Engineer: Let's begin with the sequences. The target is MraZ, a bacterial transcriptional regulator, here from a Betaproteobacteria bacterium: MFEGAAALTLDDKGRLSMPARHRETLATQYEGRITLTRHPDRCLVIYPRPVWEAKRAELAQMPFEAREWVRIIVGSARSLELDSAGRVLVPAELRTVAGLERDVVLIGLENRLELWDAATRAEHEKAALEAGVPDAFKRFIF
The binder is a 69-residue minibinder, and this is the starting design: GPPPSAGSPLARAFYKTLFIAQIRLQQMPGGNEERVRELERRFEASGDPELLRELREIVEELRREQAAQ

A model of the two together, with the target as the first chain:
Amino acid sequence: MFEGAAALTLDDKGRLSMPARHRETLATQYEGRITLTRHPDRCLVIYPRPVWEAKRAELAQMPFEAREWVRIIVGSARSLELDSAGRVLVPAELRTVAGLERDVVLIGLENRLELWDAATRAEHEKAALEAGVPDAFKRFIF
Amino acid sequence: GPPPSAGSPLARAFYKTLFIAQIRLQQMPGGNEERVRELERRFEASGDPELLRELREIVEELRREQAAQ
Repeated sequence: MFEGAAALTLDDKGRLSMPARHRETLATQYEGRITLTRHPDRCLVIYPRPVWEAKRAELAQMPFEAREWVRIIVGSARSLELDSAGRVLVPAELRTVAGLERDVVLIGLENRLELWDAATRAEHEKAALEAGVPDAFKRFIF
Repeated sequence: GPPPSAGSPLARAFYKTLFIAQIRLQQMPGGNEERVRELERRFEASGDPELLRELREIVEELRREQAAQ
């Protein structure tokens, strides 16, 4: 569904122009309706609205020990719509917690997108490559 | 000059810009792949600030080409 990475820029108001391939999917399958929230890795997740509704239901079932992170994820969630030009204003509070500046990277992860500050994403990828393939992948056939 | 410090502001800016370039090259393959690889090699050898400026020019060229499509 959503695949690949895209290098983008936020405009002066903090708007993200959704790449055409994702814009088409969001418009035709999801009426342009998305929900943004924060991720522990200091990025934002962009869910199509029905995917967010399922994720929210899943979060409601988390054990008591997870309650603070459930509050953070659900409490930070902002339901938004793409405008007629395929843009969305990323709320200022979410831009702050994810450290977003002008240069951003959008990553497709099948049923959702992630929005990263480009410098933060570059540092995370470099660290992951330097750490090597984790144990979880040692039996994975590529 | 000595090789650039990995954590210096110049190195951080260069490698951020390199990451952006590599993503844009995946989106729009063309003749710029070798130019970017050469800039990376030269930066690792010298830390020359001019190489960041050259790399930014390539990223802007790629951005404009992508926007024209």
How does it sit?

Analyst: Its first helix does the work, lying against two parts of the target: strand residues A5, A6, A7, D103 and V105, and a helical stretch that includes A118, A119, R121 and A122. Binder K16 forms a salt bridge with target D103 and rests on A118 and A119. F19 covers V105, R121 and A122; I20 touches D103 and A118; I23 fills in against A5, A6, A7 and V105. R24 hydrogen-bonds to the backbone of A7, and Q27 lies on A6. Everything we discuss, structures and binding effects alike, is computed, not measured.

Engineer: The first step pairs I to L at position 20 with Q to L at position 27. I20 touches target D103 and A118, and Q27 touches A6. Does the pair cost us anything in predicted binding?

Analyst: Yes, some binding is predicted to be lost, so the template stays as it is. The model gives no trustworthy placement for either leucine, so there are no new contacts to read. Both replacements are greasy, and I20 was already, so hydrophobicity alone doesn't seem to be enough. The pair can't tell us which one hurts.

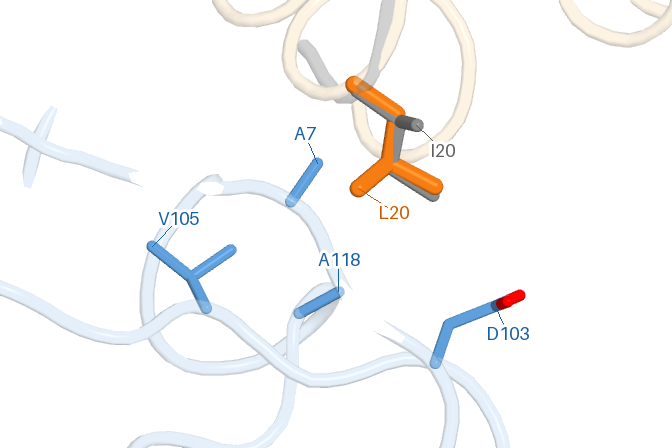
Close-up of I to L at position 20, old side chain in gray and new one in orange, with target residues A7, D103, V105 and A118 in blue. Dashes in these pictures mark polar contacts in a single prediction; the text goes by what most predictions agree on, which may be fewer bonds.

Engineer: Next, F to W at position 19 with Q to G at position 27. F19 covers target V105, R121 and A122; Q27 still sits on A6. Would you expect this to destabilise the complex?

Analyst: Yes, the complex is predicted to be strongly destabilised, and the template is unchanged. The interface can't be modelled with confidence. Tryptophan is bulkier than phenylalanine and may not fit, while glycine gives up the side chain that met A6. Either could be responsible.

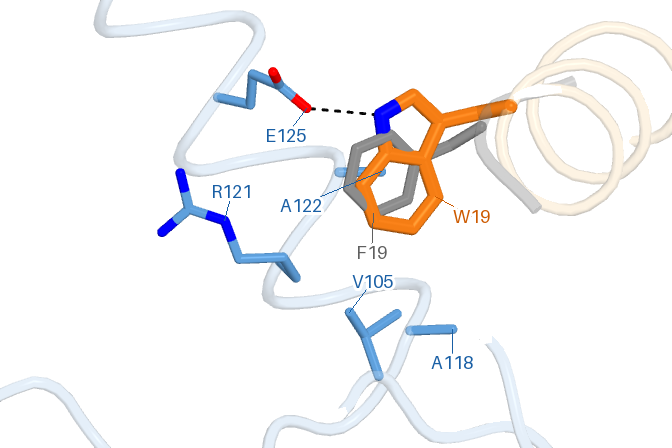
Close-up of F to W at position 19, with target residues V105, A118, R121, A122 and E125.

Engineer: This step combines T to N at position 17, where threonine has no steady target contact, with Q to E at position 27, on A6. My colleague thinks this variant binds more poorly than the template. Is that true?

Analyst: No, it is predicted to bind more strongly, so N17 and E27 enter the template. E27 keeps its place on A6, and N17 still has no steady contact. Elsewhere, Y15 now rests on target K126 and F19 reaches E125, while R24 loses its hydrogen bond to the A7 backbone. The new contacts may help, but the credit can't be divided between the two replacements.

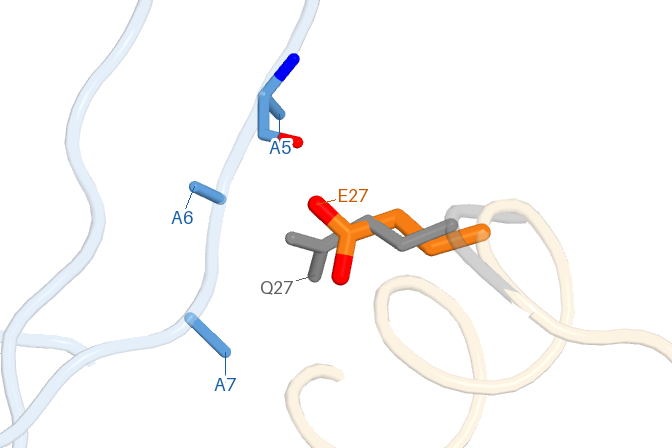
Close-up of Q to E at position 27, with target residues A5, A6 and A7.

Engineer: From that template, Y to W at position 15 and I to F at position 23. Y15 lies on K126; I23 touches A5, A6, A7 and V105. Does this cost us predicted binding?

Analyst: Yes, a great deal is predicted to be lost, and neither replacement is kept. No reliable pose emerges. I23 faces a row of small alanines, so a bulkier aromatic ring may crowd them, though the tryptophan could also be at fault.

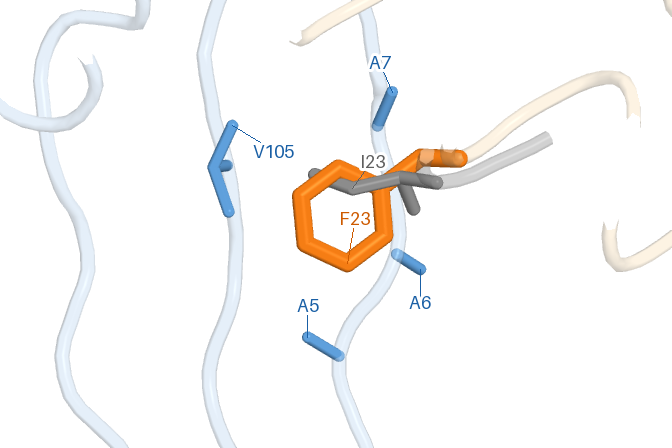
Close-up of I to F at position 23, with target residues A5, A6, A7 and V105.

Engineer: Now K to Y at position 16 and G to W at position 31. K16 has its salt bridge with D103 and rests on A118 and A119; G31 is in a loop without steady target contact. Would you expect the complex to be destabilised?

Analyst: Yes, severely, according to the prediction. The template keeps K16 and G31. The new side chains can't be placed confidently, but tyrosine has no positive charge to offer D103, a likely part of the problem. The loop tryptophan might contribute too.

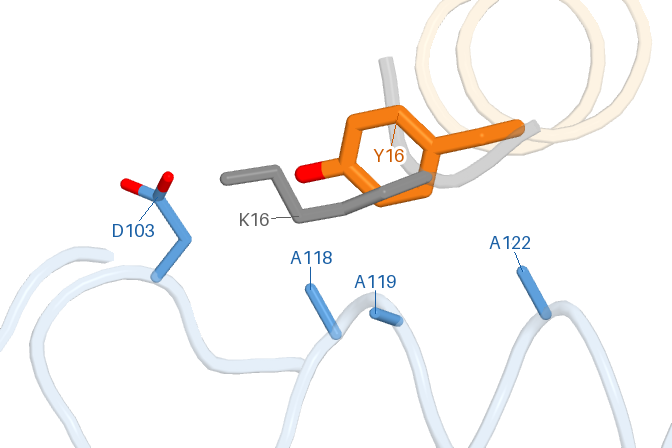
Close-up of K to Y at position 16, with target residues D103, A118, A119 and A122.

Engineer: Two arginines next: Y to R at position 15, where tyrosine lies on K126, and E to R at position 27, where glutamate lies on A6. My colleague expects poorer binding than the template's. Do you agree?

Analyst: No, predicted binding is comparable. With no gain, the template stays put. R15 forms a salt bridge with target E123, but binder R12 loses its own to the same residue. R15 also sits near K126, and R27 near R21, each a pairing of like charges. A plausible reading is that attraction and repulsion roughly cancel.

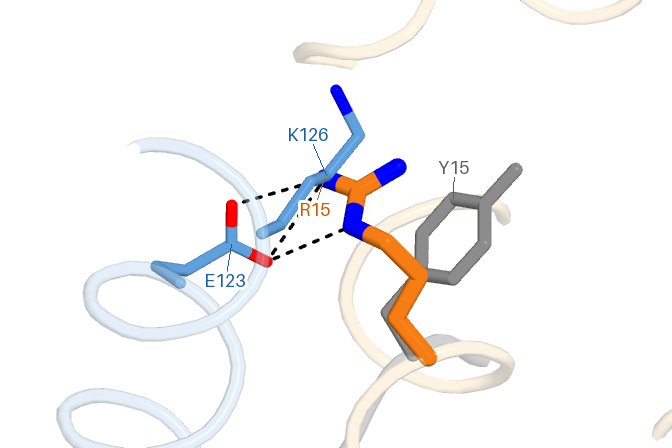
Close-up of Y to R at position 15, with target residues E123 and K126.

Engineer: Then I to Y at position 20 and R to W at position 24. I20 touches D103 and A118, and R24 lies on A7. Does putting in two aromatics cost predicted binding?

Analyst: Yes, the predicted loss is large, and the template stands. The model doesn't commit to a binding arrangement. Both new side chains are big and aromatic, perhaps too big for a surface lined with alanines, but the step doesn't separate them.

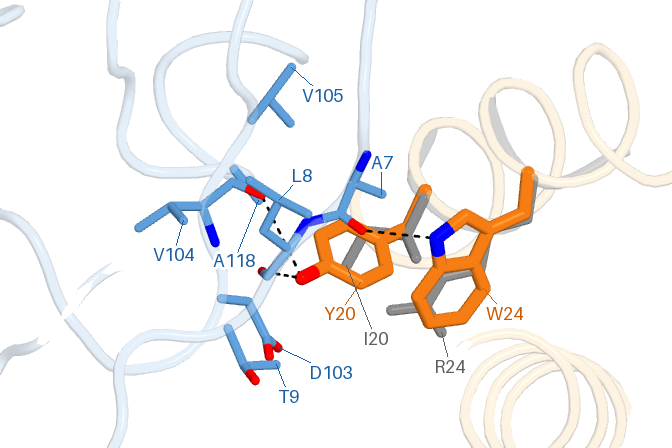
Close-up of I to Y at position 20 and R to W at position 24, with target residues A7, L8, T9, D103, V104, V105 and A118.

Engineer: Next, K to H at position 16 and R to K at position 24. K16 bridges to D103 and touches A118 and A119; R24 rests on A7. Would you expect destabilisation?

Analyst: Yes, the complex is predicted to be much less stable, so both original residues remain. Again there is no dependable pose. Histidine is shorter than lysine and mostly uncharged at neutral pH, so it probably makes a weaker partner for D103. The change at position 24 may matter as well.

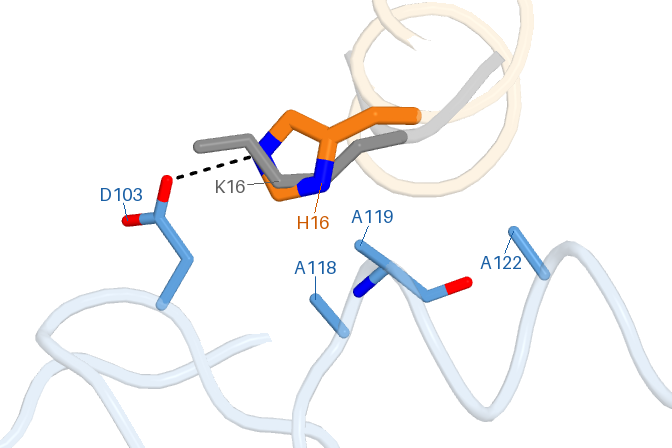
Close-up of K to H at position 16, with target residues D103, A118, A119 and A122.

Engineer: A single replacement: Y to P at position 15, in the helix, where tyrosine lies on K126. My colleague says it binds more poorly than the template. Your opinion?

Analyst: Your colleague is right, by a wide margin in the predictions, and Y15 stays. P15 only grazes A122, and R12 loses its salt bridge with E123. Proline disrupts helices, which probably disturbs more than its own position. Here the effect belongs to one replacement.

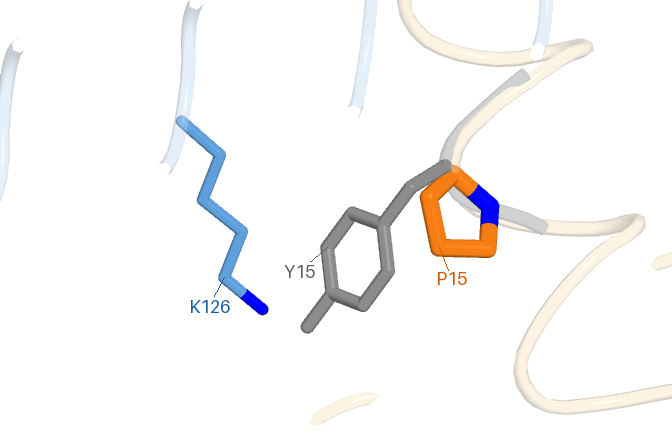
Close-up of Y to P at position 15, with target residue K126.

Engineer: Another single one: R to I at position 24. The arginine rests on A7. Does losing its charge cost us predicted binding?

Analyst: No, binding is predicted to improve, and I24 joins the template. The isoleucine itself makes only slight contact with A7. Meanwhile E27 forms a salt bridge with target R21, and binder R63, in the third helix, forms one with D103. Those charge pairs may account for the gain better than I24's own contact does.

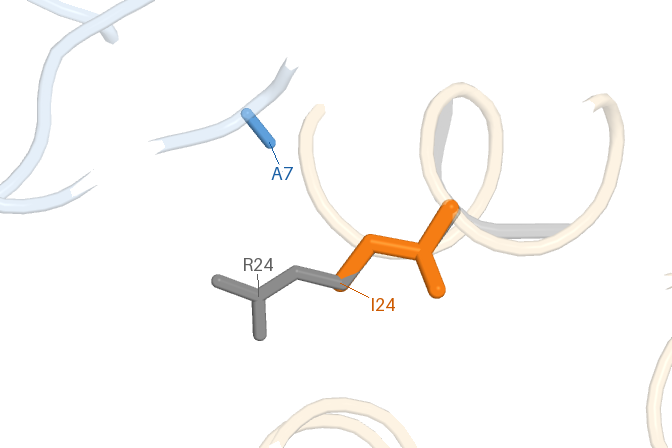
Close-up of R to I at position 24, with target residue A7.

Engineer: On the updated template, F to N at position 19 and I to H at position 20. F19 covers V105, R121, A122 and E125; I20 touches D103 and A118. Would this destabilise the complex?

Analyst: Yes, the predicted destabilisation is large, and the template keeps F19 and I20. No new contacts can be assigned with confidence. Two greasy side chains give way to polar ones, which likely weakens the hydrophobic contact, though their shares remain unknown.

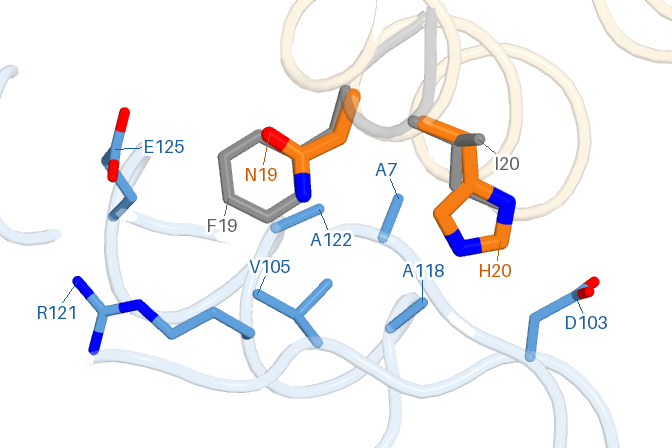
Close-up of F to N at position 19 and I to H at position 20, the variant laid onto the earlier design's pose, with target residues A7, D103, V105, A118, R121, A122 and E125.

Engineer: Now R to E at position 12 and I to T at position 24. R12 rests on E123 and forms a salt bridge with it; I24 lightly touches A7. Is my colleague right that this variant binds more poorly than the template?

Analyst: Yes, far more poorly, the predictions say, so neither replacement carries over. E12 has no steady target contact, and T24 touches A7 as lightly as I24 did. Reversing the charge at position 12 removes the attraction to E123, a likely cause, but threonine's part isn't isolated.

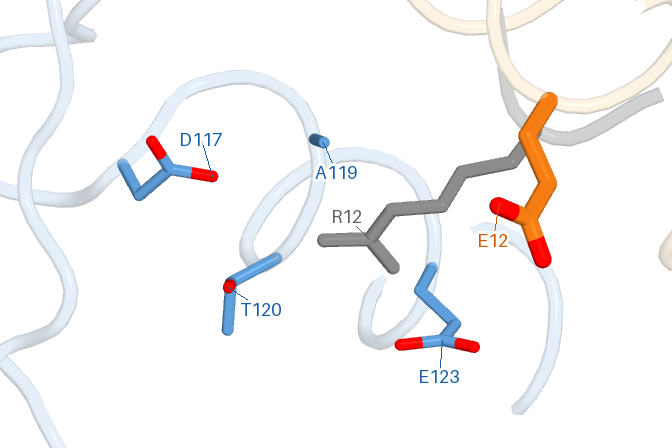
Close-up of R to E at position 12, with target residues D117, A119, T120 and E123.

Engineer: K to R at position 16, alone. The lysine bridges to D103 and rests on D103, A118 and A119. The positive charge is kept, so does this cost any predicted binding?

Analyst: Yes, a large loss is predicted, and K16 stays. R16 keeps the salt bridge and its contact with both alanines, losing only some packing against D103. Arginine is bulkier, which may matter, but the contacts don't really explain so big a drop. Positive charge alone is evidently not enough here.

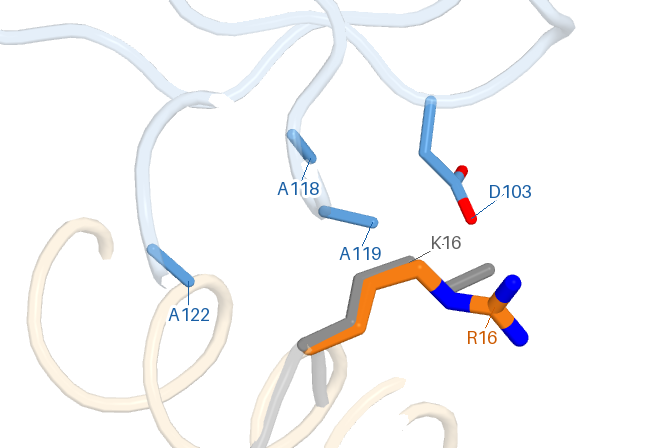
Close-up of K to R at position 16, with target residues D103, A118, A119 and A122.

Engineer: K to F at position 16 with E to R at position 27. K16 has the contacts we just described, and E27 has its salt bridge with R21. Would you expect the complex to be destabilised?

Analyst: Yes, strongly, in the model's estimate. The template is unchanged. F16 still covers D103, A118 and A119 but can't form the salt bridge, and R27 now faces R21, like against like. I20 also loses D103 and A118, while Q66 gains a hydrogen bond to the A7 backbone. Losing two favourable charge pairs probably hurts, in unknown proportion.

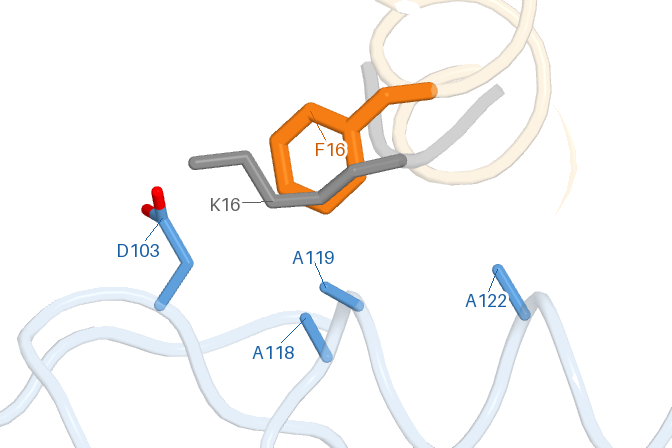
Close-up of K to F at position 16, with target residues D103, A118, A119 and A122.

Engineer: Leucine at both positions: K to L at 16, and E to L at 27, replacing the same two salt-bridging residues. My colleague thinks this variant binds more poorly than the template. Is that so?

Analyst: Yes, much more poorly, as predicted, and the template holds. L16 keeps A118 and A119 but not D103; L27 brushes A5 and R21. F19 loses V105 and E125. I24 settles on A7 and Q66 again bonds to its backbone, without rescuing the prediction. The likely reason is once more the loss of both charges.

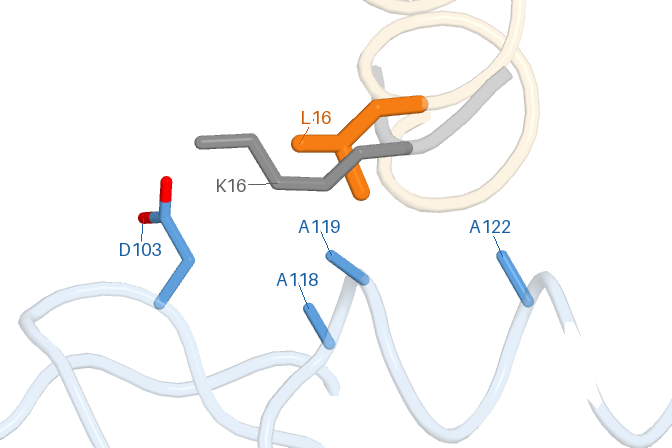
Close-up of K to L at position 16, with target residues D103, A118, A119 and A122.

Engineer: P to G at position 2, in a loop with no steady target contact, and F to L at position 19, where phenylalanine covers V105, R121, A122 and E125. Does this cost predicted binding?

Analyst: No, it is predicted to gain binding, and G2 and L19 enter the template. G2 still has no steady contact. L19 keeps R121 and A122 but gives up V105 and E125, so contacts alone don't explain the gain. Leucine is smaller yet still greasy, which may suit the spot, but the glycine could share the credit.

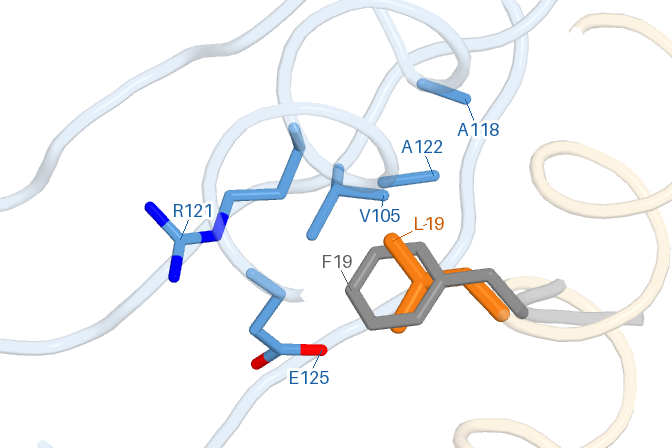
Close-up of F to L at position 19, with target residues V105, A118, R121, A122 and E125.

Engineer: With those in place, K to M at position 16 and E to I at position 27. K16 keeps its salt bridge and packing; E27 now only lightly touches A5, A6 and R21. Would you expect destabilisation?

Analyst: Yes, the complex is predicted to be less stable, so the template keeps K16 and E27. M16 still covers D103, A118 and A119, but without a charge; I27 just grazes A5. The missing salt bridge is the likelier reason, though position 27 changed too.

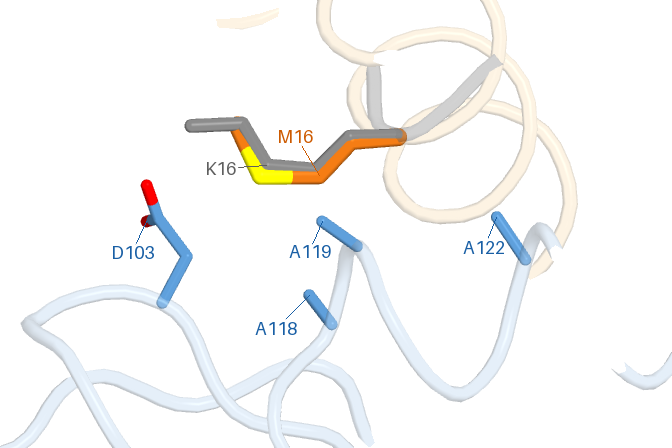
Close-up of K to M at position 16, with target residues D103, A118, A119 and A122.

Engineer: So which design comes out on top overall?

Analyst: The current template, predicted to bind far better than the start. It carries P2G, T17N, F19L, R24I and Q27E: GGPPSAGSPLARAFYKNLLIAQIILQEMPGGNEERVRELERRFEASGDPELLRELREIVEELRREQAAQ

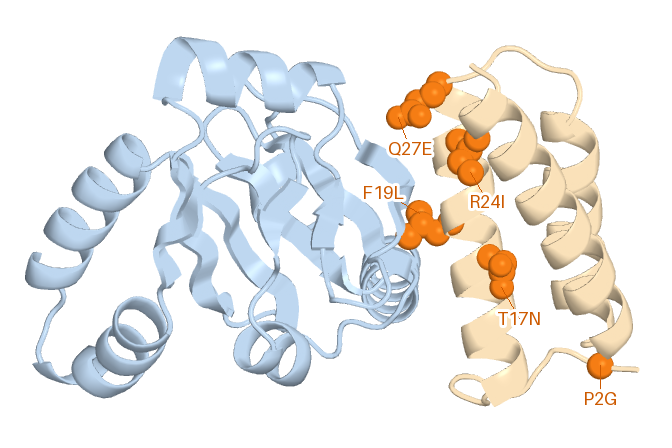
The whole final complex, with the target in pale blue, the binder in pale orange, and the side chains that differ from the start as orange spheres.

Engineer: What does this target want from a binder, then?

Analyst: The predictions favor one helix with a greasy centre and well-placed charges. K16 is the clearest case: D103 wants a positive partner, yet even arginine alone is predicted to do much worse, and all the other replacements tried there fared poorly in pairs. Keep lysine.

At 20 and 23, keep isoleucine against A7, D103 and A118, and against A5, A6, A7 and V105. The alternatives tried all scored worse in prediction, though always alongside another change. At 19, a mid-sized greasy leucine looks good on R121 and A122; tryptophan and asparagine came with losses, also in pairs.

Near the helix start, R12 suits E123, and a negative charge there looks risky. Position 15 tolerates tyrosine on K126, and perhaps arginine, but not proline. At 24, isoleucine beats arginine in a clean comparison. At 27, glutamate is a reasonable choice near R21, but its own contribution was never isolated.

Avoid, then, breaking the helix, removing the charge that faces D103, or crowding the alanines with large aromatics, and treat lessons from paired replacements as provisional.